# Shaping an antibody against a VRR-NUC domain-containing protein

The target is a VRR-NUC domain-containing protein: MREQQIQNDIRVAVSQDHCRIFRANVGKVMMKNGRWFDTGFPPGYPDLHGYKISNGKMFYIEVKTPTGRPRPDQIQFHNQLMCDGIIHGIARSPEDALKIIDEELVGYGFK

The starting antibody Fv, numbered sequentially along each chain: VH: EVQLQQSGPELVKPGASVKVSCKASGYISEYDLIYWVKQNHGESLEWIAYIKHRTGNTFYNQKFQGKATVTLDKSSSTAFMHLNSLTSEDSAVYYCARGLLGLRFWGQGTLVTVSA VL: QAVVTQESALTTSPGETVTLTCRSSTGAIDDLNYANWVQEKPDHLFSGLIGVSNNRFPGVPARFSGSLTGDKAVLTITGAQTEDEAIYFCALTHGQPLVFGGGTKLTVL

Here is the predicted structure of the unmutated complex.
Amino acid sequence: MREQQIQNDIRVAVSQDHCRIFRANVGKVMMKNGRWFDTGFPPGYPDLHGYKISNGKMFYIEVKTPTGRPRPDQIQFHNQLMCDGIIHGIARSPEDALKIIDEELVGYGFK
Amino acid sequence: EVQLQQSGPELVKPGASVKVSCKASGYISEYDLIYWVKQNHGESLEWIAYIKHRTGNTFYNQKFQGKATVTLDKSSSTAFMHLNSLTSEDSAVYYCARGLLGLRFWGQGTLVTVSA
Amino acid sequence: QAVVTQESALTTSPGETVTLTCRSSTGAIDDLNYANWVQEKPDHLFSGLIGVSNNRFPGVPARFSGSLTGDKAVLTITGAQTEDEAIYFCALTHGQPLVFGGGTKLTVL
């Protein structure tokens, strides 16, 4: 299954379960007028972020295929989230993402 | 394939209560949401509530707060919806639906008729 | 609460392409308003067709497809068949987990 399809499935499963979840475009994107726009997110920022409507807690989800591994910049961002105690992890399925959010896991899937 | 089997029709008097069941056969994700839906007199659908299989957490449509209570027995894979203080306006067909990525599987419906 | 609007009825012919639409009273359908499409056949026989606005559930015929176009969700039946005569509901995730439209009765003549 391609990473983009896994990401789409995660967004649906999470948004249906009393959460808000958003895709982050990291780096620069081309606007329709041909100019580049810097999105302002740092390198390694996770693919998805959001919050639980029930308690307002933020979460961050890095999406990977079953064999995909985090890049060094993603590991660096993860280390900061670990220090801050922020709900986050690697999800390879909608079930992974829901587990991270339900159990409020910090650093799930990083080794 | 997942099949959702609901309990049979109910004919009850105003003020009574009913409990509708929805049993899943086959294995599906423990992360599924189980939805309850009311079909008013052959047309409109209204979402009542859902219960999350994994956690038992419930979320209700405000319109049905206090009217409906949903529960889950994980060991039998059976969800329940309890409707209290029934009036003629509660006469409808009630459905359970289940899925991880939307309303994939549907029960056959349970007719509830409230008649004096 | 949002109102979800669908065509009340549409008529098509076998082999034709038909589109059903779904709109929210509160604005465009986007990443916050994932659409589900559900088919009701006679005698209250409900089945899911589309989740995630565009993901066909396993076992659903390939002629059914979902999309987001402009400010609406669209169900397209490419090459309609007589057994596709049914009522089609959309449901949006909008402020609540699900808000249903009124349903579109599709007649295939």

All structures and outcomes here are computed, not measured.

## The heavy chain and the target's acidic residues

Heavy-chain Lys52 forms salt bridges with target Asp17 and Asp102, and heavy-chain Arg54 with Glu103. Are K52S and R54Y together predicted to help? No, they are strongly detrimental, and no reliable binding pose emerges. Removing two positive charges beside three carboxylates plausibly costs too much. The starting design remains the reference, the best design so far, on which each trial builds.

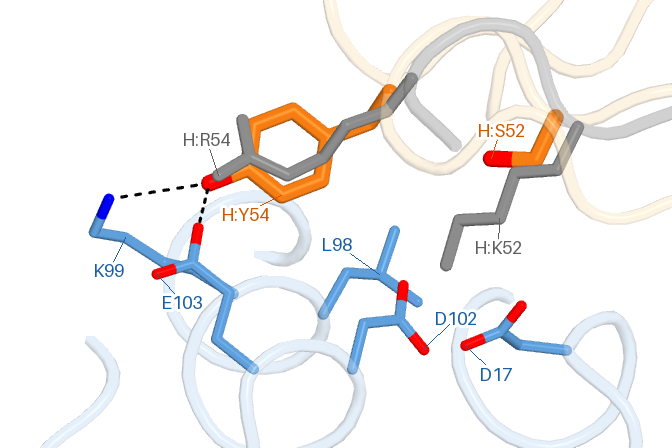
Heavy-chain K52S and R54Y near target Asp17, Asp102 and Glu103, with old side chains gray, new ones orange and target residues blue. The close-ups each come from a single predicted structure, whose polar contacts are dashed; the text goes by what most predictions agree on, which may be fewer bonds.

Heavy-chain Leu33 rests against target Gln16 and Asp17, and heavy-chain Leu101 against Asp9, Val12 and Ala13. Should we expect better or worse binding from L33I with L101F? Much worse, and the model cannot place the antibody with confidence. Both changes preserve hydrophobicity, so altered branching or added bulk may be responsible.

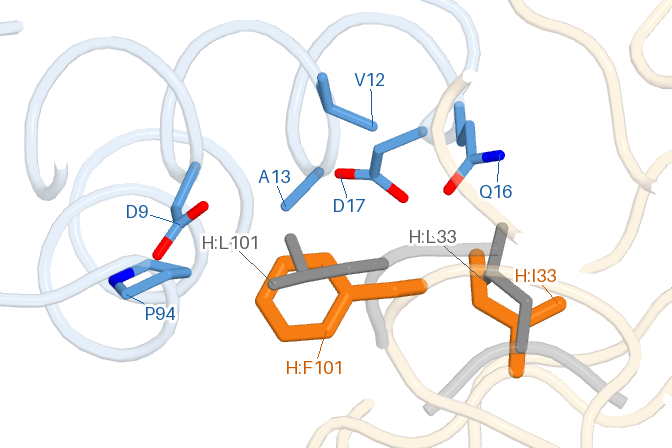
Heavy-chain L33I and L101F beside target Val12, Ala13, Gln16 and Asp17.

Heavy-chain Ser29 only grazes target Glu95, while heavy-chain Arg54 pairs with Glu103. Do S29R and R54Q gain or lose predicted affinity? They lose it. Arg29 forms a salt bridge with Glu95, but Gln54 finds no steady partner. Heavy-chain Tyr50 also loses its hydrogen bond to target Asp17, and light-chain Tyr34 its packing on Val12. One new bridge apparently cannot repay these losses.

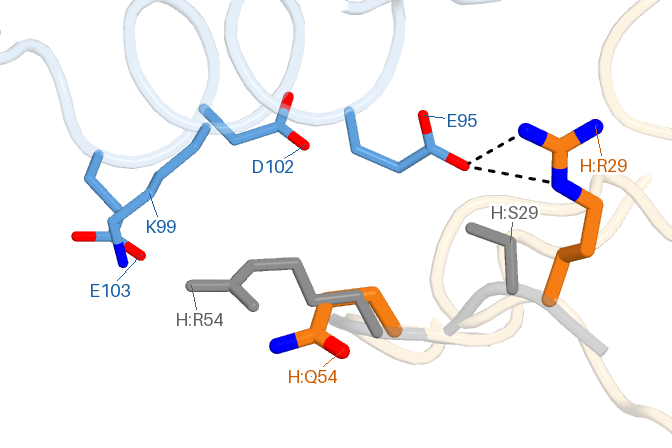
Heavy-chain S29R and R54Q with target Glu95 and Glu103.

Heavy-chain Tyr31 lies against target Glu95, Leu98 and Lys99. Light-chain Tyr34 hydrogen-bonds to target Arg11 and touches Val12. Does the model find heavy-chain Y31L with light-chain Y34F beneficial? No, the pair is detrimental, and its pose is uncertain. Phenylalanine lacks the hydroxyl for that hydrogen bond and leucine offers no flat ring, so either change could matter.

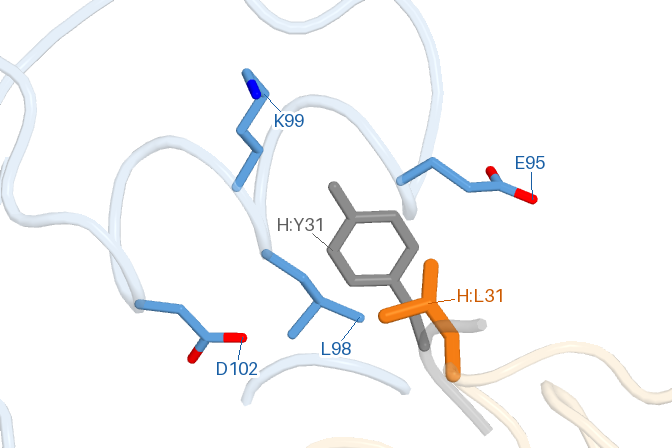
Heavy-chain Y31L facing target Glu95, Leu98 and Lys99.

Heavy-chain Ser29 and Tyr31 both meet target Glu95, the serine only faintly. Would a variant with S29F and Y31E be expected to bind better or worse? Far worse, with no dependable pose. Glutamate would put negative charge beside Glu95 and replace the ring covering target Leu98, though the bulk of Phe29 may contribute.

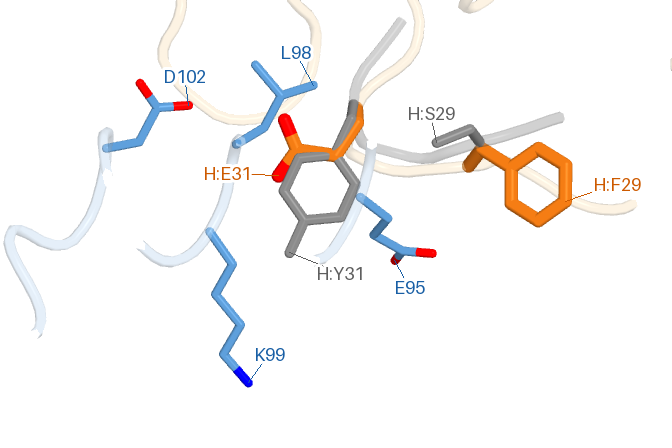
Heavy-chain S29F and Y31E near target Glu95 and Leu98.

## Around target Ala13 and Gln16

Heavy-chain Leu101 sits on the target helix bearing Asp9, Val12 and Ala13, and light-chain Pro97 brushes Gln16. Does predicted affinity rise or fall with heavy-chain L101F and light-chain P97I? It falls sharply, and the pose is unresolved. Both trials containing Phe101 fare badly, suggesting too little room for a ring, although neither tests it alone.

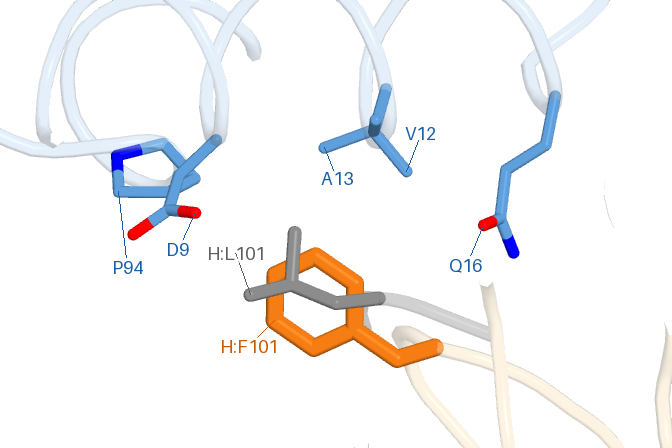
Heavy-chain L101F against target Asp9, Val12 and Ala13.

Heavy-chain Leu33 contacts target Gln16 and Asp17, and heavy-chain Leu100 packs against Pro94 and Glu95. Are L33V and L100K favorable in the prediction? No, they are very harmful, leaving no trustworthy pose. Lysine might seem suited to Glu95, but this spot may need a nonpolar side chain, and valine shortens the reach of position 33.

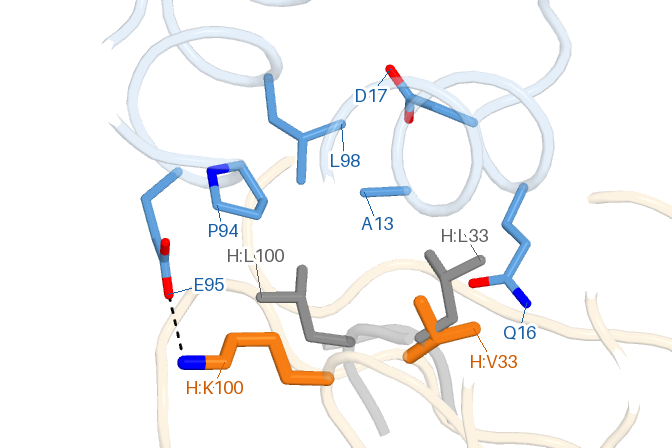
Heavy-chain L33V and L100K with target Gln16, Asp17, Pro94 and Glu95.

Heavy-chain Ser29 has marginal contact with target Glu95, as heavy-chain Gly102 does with Gln16. Is modelled binding better or worse with S29K and G102S? Much worse, and no convincing pose appears. Such faint contacts do not explain the drop; perhaps the loop needs glycine's backbone freedom.

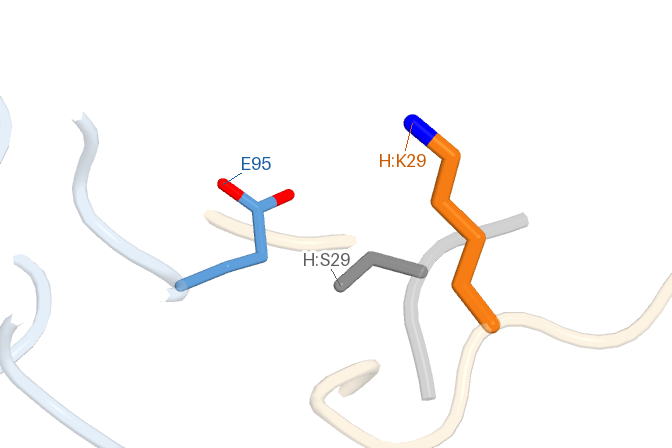
Heavy-chain S29K near target Glu95.

Heavy-chain Leu33 leans on target Gln16 and Asp17, while heavy-chain Tyr35 scarcely reaches Gln16. Do L33Y and Y35F gain or lose computed affinity? Neither; it stays about the same, and the reference is kept. Tyr33 skims target Ala13, Gln16 and Asp17, and Phe35 has no lasting contact. Heavy-chain Tyr50 moves its hydrogen bond from Asp17 to the Gln16 backbone, while heavy-chain Arg54 comes near the like charge of target Lys99. The interface seems to rearrange without net benefit.

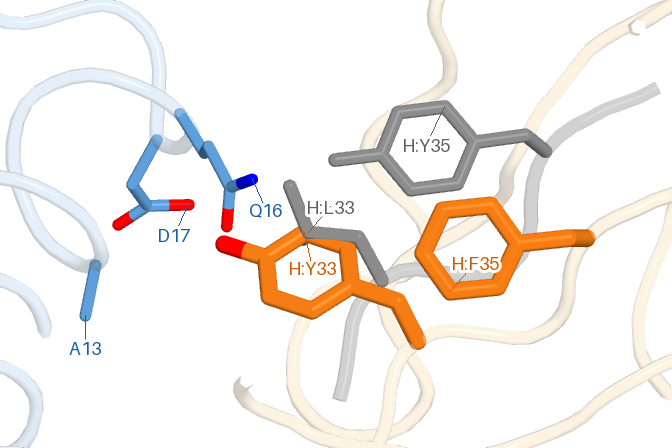
Heavy-chain L33Y and Y35F beside target Ala13, Gln16 and Asp17.

Heavy-chain Tyr35 and light-chain Asn36 each touch target Gln16 only lightly. Does the prediction favor heavy-chain Y35P with light-chain N36S? No, they are severely detrimental, with no settled pose. Little direct contact is at stake, so proline may instead distort the strand supporting the loop.

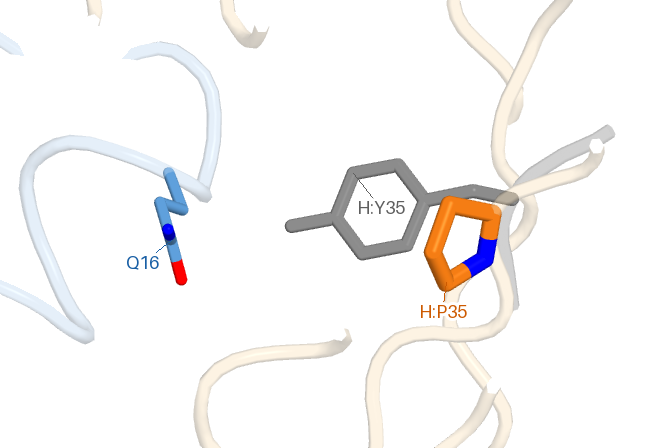
Heavy-chain Y35P near target Gln16.

Heavy-chain Leu33 covers target Gln16 and Asp17, and heavy-chain Leu100 covers Pro94 and Glu95. Should L33A with L100I bind better or worse, according to the model? Far worse, and the antibody has no clear placement. Alanine removes most of one packing surface, while isoleucine branches closer to the backbone than leucine. Either could spoil the fit.

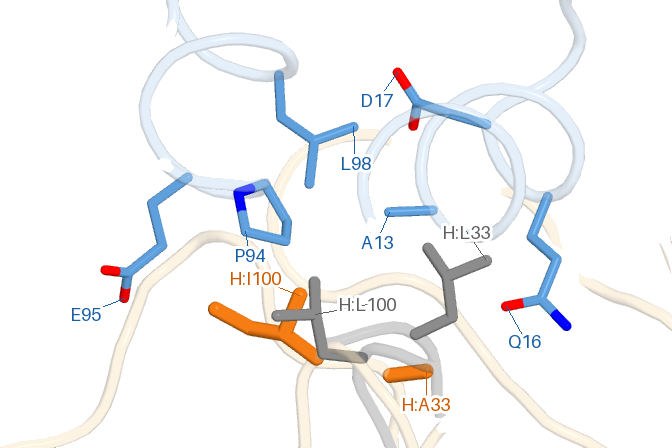
Heavy-chain L33A and L100I with target Gln16, Asp17, Pro94 and Glu95.

## The Leu98 patch and the light-chain contacts

Heavy-chain Tyr31 packs against target Glu95, Leu98 and Lys99, and light-chain Leu32 against Phe22. Do heavy-chain Y31F and light-chain L32E raise or lower predicted affinity? They raise it, and this design becomes the reference. Phe31 keeps Glu95 and Leu98, and Glu32 forms a salt bridge with target Arg11, although light-chain Asn55 loses its hydrogen bond to target Asp9. Adding a charge pair while retaining the ring is a plausible explanation, but the two changes cannot be credited separately.

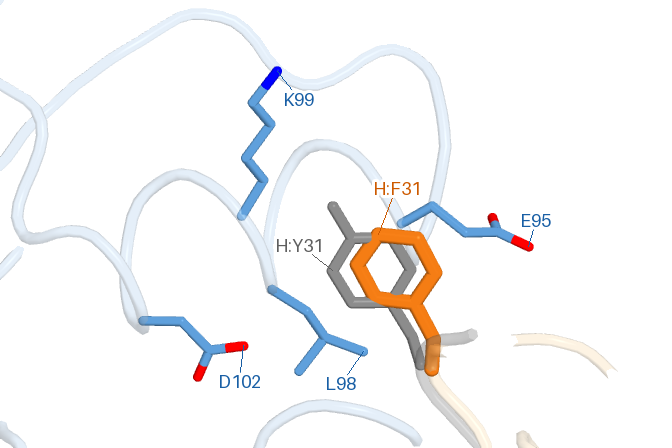
Heavy-chain Y31F facing target Glu95, Leu98 and Lys99.

Heavy-chain Phe31 now rests on target Glu95 and Leu98, while light-chain Thr93 just reaches Gln16. Are heavy-chain F31H and light-chain T93L expected to be beneficial? No, they are detrimental. His31 keeps both partners and Leu93 packs against Gln16, so the contacts alone do not explain it. A more polar ring may suit Leu98 less well.

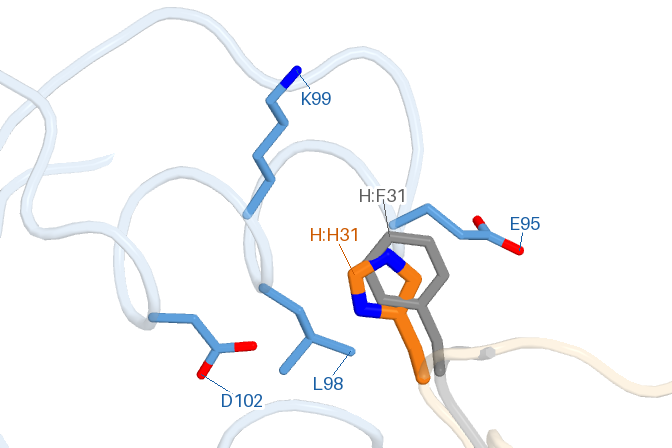
Heavy-chain F31H beside target Glu95 and Leu98.

Heavy-chain Leu100 contacts target Glu95, and light-chain Val52 contacts Val12. Would heavy-chain L100S with light-chain V52L give better or worse predicted binding? Much worse, without a credible pose. Serine gives up nonpolar surface, and the longer leucine may crowd Val12.

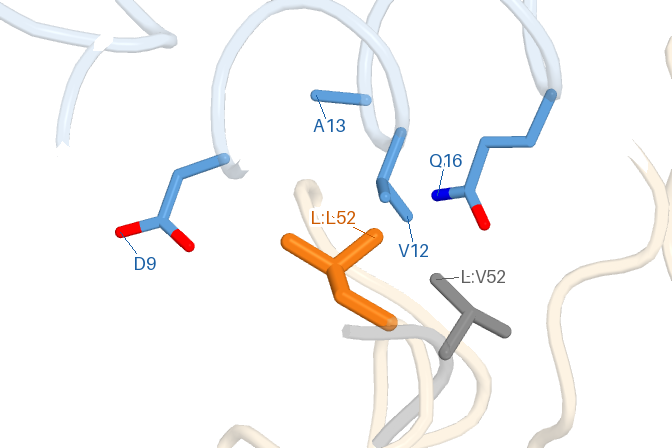
Light-chain V52L next to target Asp9 and Val12.

## The second heavy-chain loop and its partners

In the reference, heavy-chain Phe31 packs on target Glu95 and Leu98, and heavy-chain Arg54 bridges to both Asp102 and Glu103. Is computed affinity gained or lost with F31L and R54H? It is lost. Leu31 retains both contacts, but His54 merely rests against Asp102. Light-chain Asn55 regains its bond to target Asp9, while heavy-chain Lys52 and Phe59 stop packing on Asp17 and His18, respectively. The missing salt bridges are a likely cause, consistent with the other Arg54 replacements.

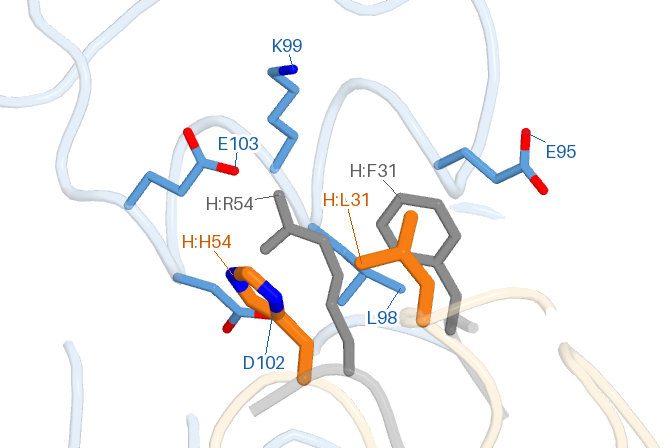
Heavy-chain F31L and R54H with target Glu95, Leu98, Asp102 and Glu103.

Heavy-chain Thr55 lies against target Asp102, and heavy-chain Leu100 against Glu95. Does the model see a benefit in T55V with L100K? No, it sees a large loss and no reliable pose. Valine removes a hydroxyl beside a carboxylate. Every replacement of Leu100 also accompanies a steep decline, which suggests that leucine's particular shape matters, though none is tested alone.

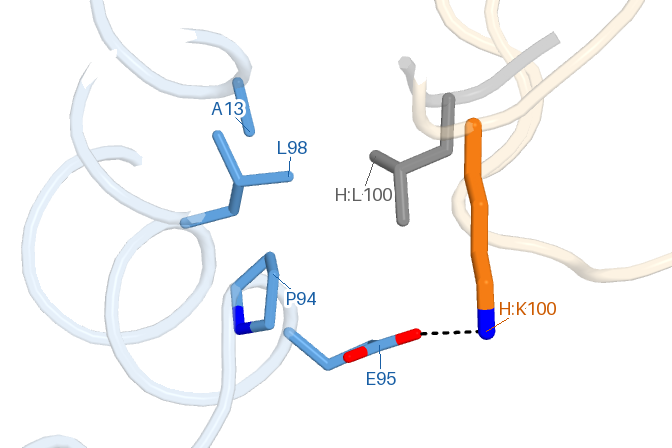
Heavy-chain L100K near target Ala13, Pro94 and Glu95.

Heavy-chain Lys52 packs on target Asp17 and bridges to Asp17 and Asp102, while light-chain Asn55 hardly touches Gln5 and Asp9. Should we expect better or worse binding from heavy-chain K52L with light-chain N55R? Better, and this design becomes the reference. Arg55 forms a salt bridge with target Asp9. Leu52 still packs on Asp17, which gains hydrogen bonds from heavy-chain Thr55 and Asn57. Heavy-chain Leu100 adds contact with target Ala13, while light-chain Val52 leaves Val12. The new polar contacts may make up for lysine's charge, and leucine preserves packing that the earlier serine probably could not.

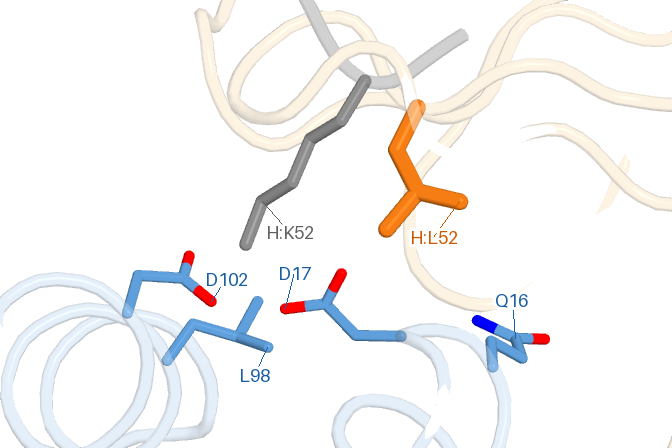
Heavy-chain K52L beside target Asp17 and Asp102.

## The interface as a whole

The best design carries heavy-chain Y31F and K52L with light-chain L32E and N55R. It is predicted to bind far better than the start, with moderate confidence in the modelled interface.

Its sequence is: VH: EVQLQQSGPELVKPGASVKVSCKASGYISEFDLIYWVKQNHGESLEWIAYILHRTGNTFYNQKFQGKATVTLDKSSSTAFMHLNSLTSEDSAVYYCARGLLGLRFWGQGTLVTVSA VL: QAVVTQESALTTSPGETVTLTCRSSTGAIDDENYANWVQEKPDHLFSGLIGVSNRRFPGVPARFSGSLTGDKAVLTITGAQTEDEAIYFCALTHGQPLVFGGGTKLTVL

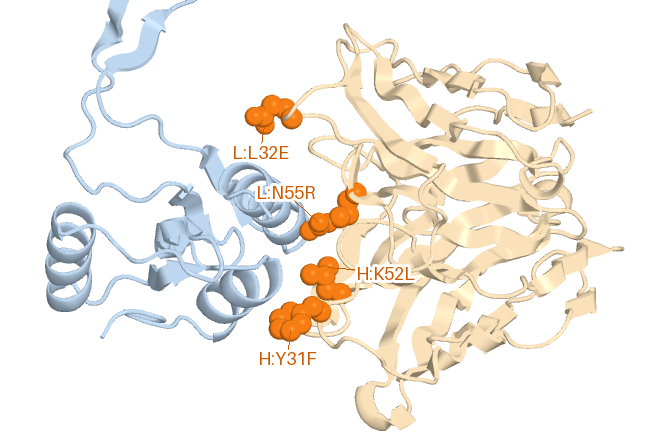
The final complex, with the target pale blue, the binder pale orange and side chains that differ from the start as orange spheres.

What does this target want from a binder? The predictions favor nonpolar packing at several heavy-chain positions: Phe31 on target Glu95 and Leu98, Leu100 on Ala13, Pro94 and Glu95, and Leu101 on Asp9 and Val12. Heavy-chain Leu33, Tyr50 and Phe59 gather around target Gln16, and light-chain Tyr34 covers Val12.

They also favor complementary charges: heavy-chain Arg54 for target Asp102 and Glu103, light-chain Arg55 for Asp9, and light-chain Asp31 and Glu32 for Arg23 and Arg11, respectively. Target Asp17 can be served by neutral hydrogen-bond donors at heavy-chain 55 and 57, with leucine alongside at 52.

Since every trial pairs two changes, the cautions are provisional. On the heavy chain, the predictions argue against replacing Arg54, Leu100 or Gly102, enlarging Leu101, shrinking Leu33, putting a polar or acidic residue at 31, or introducing proline at 35.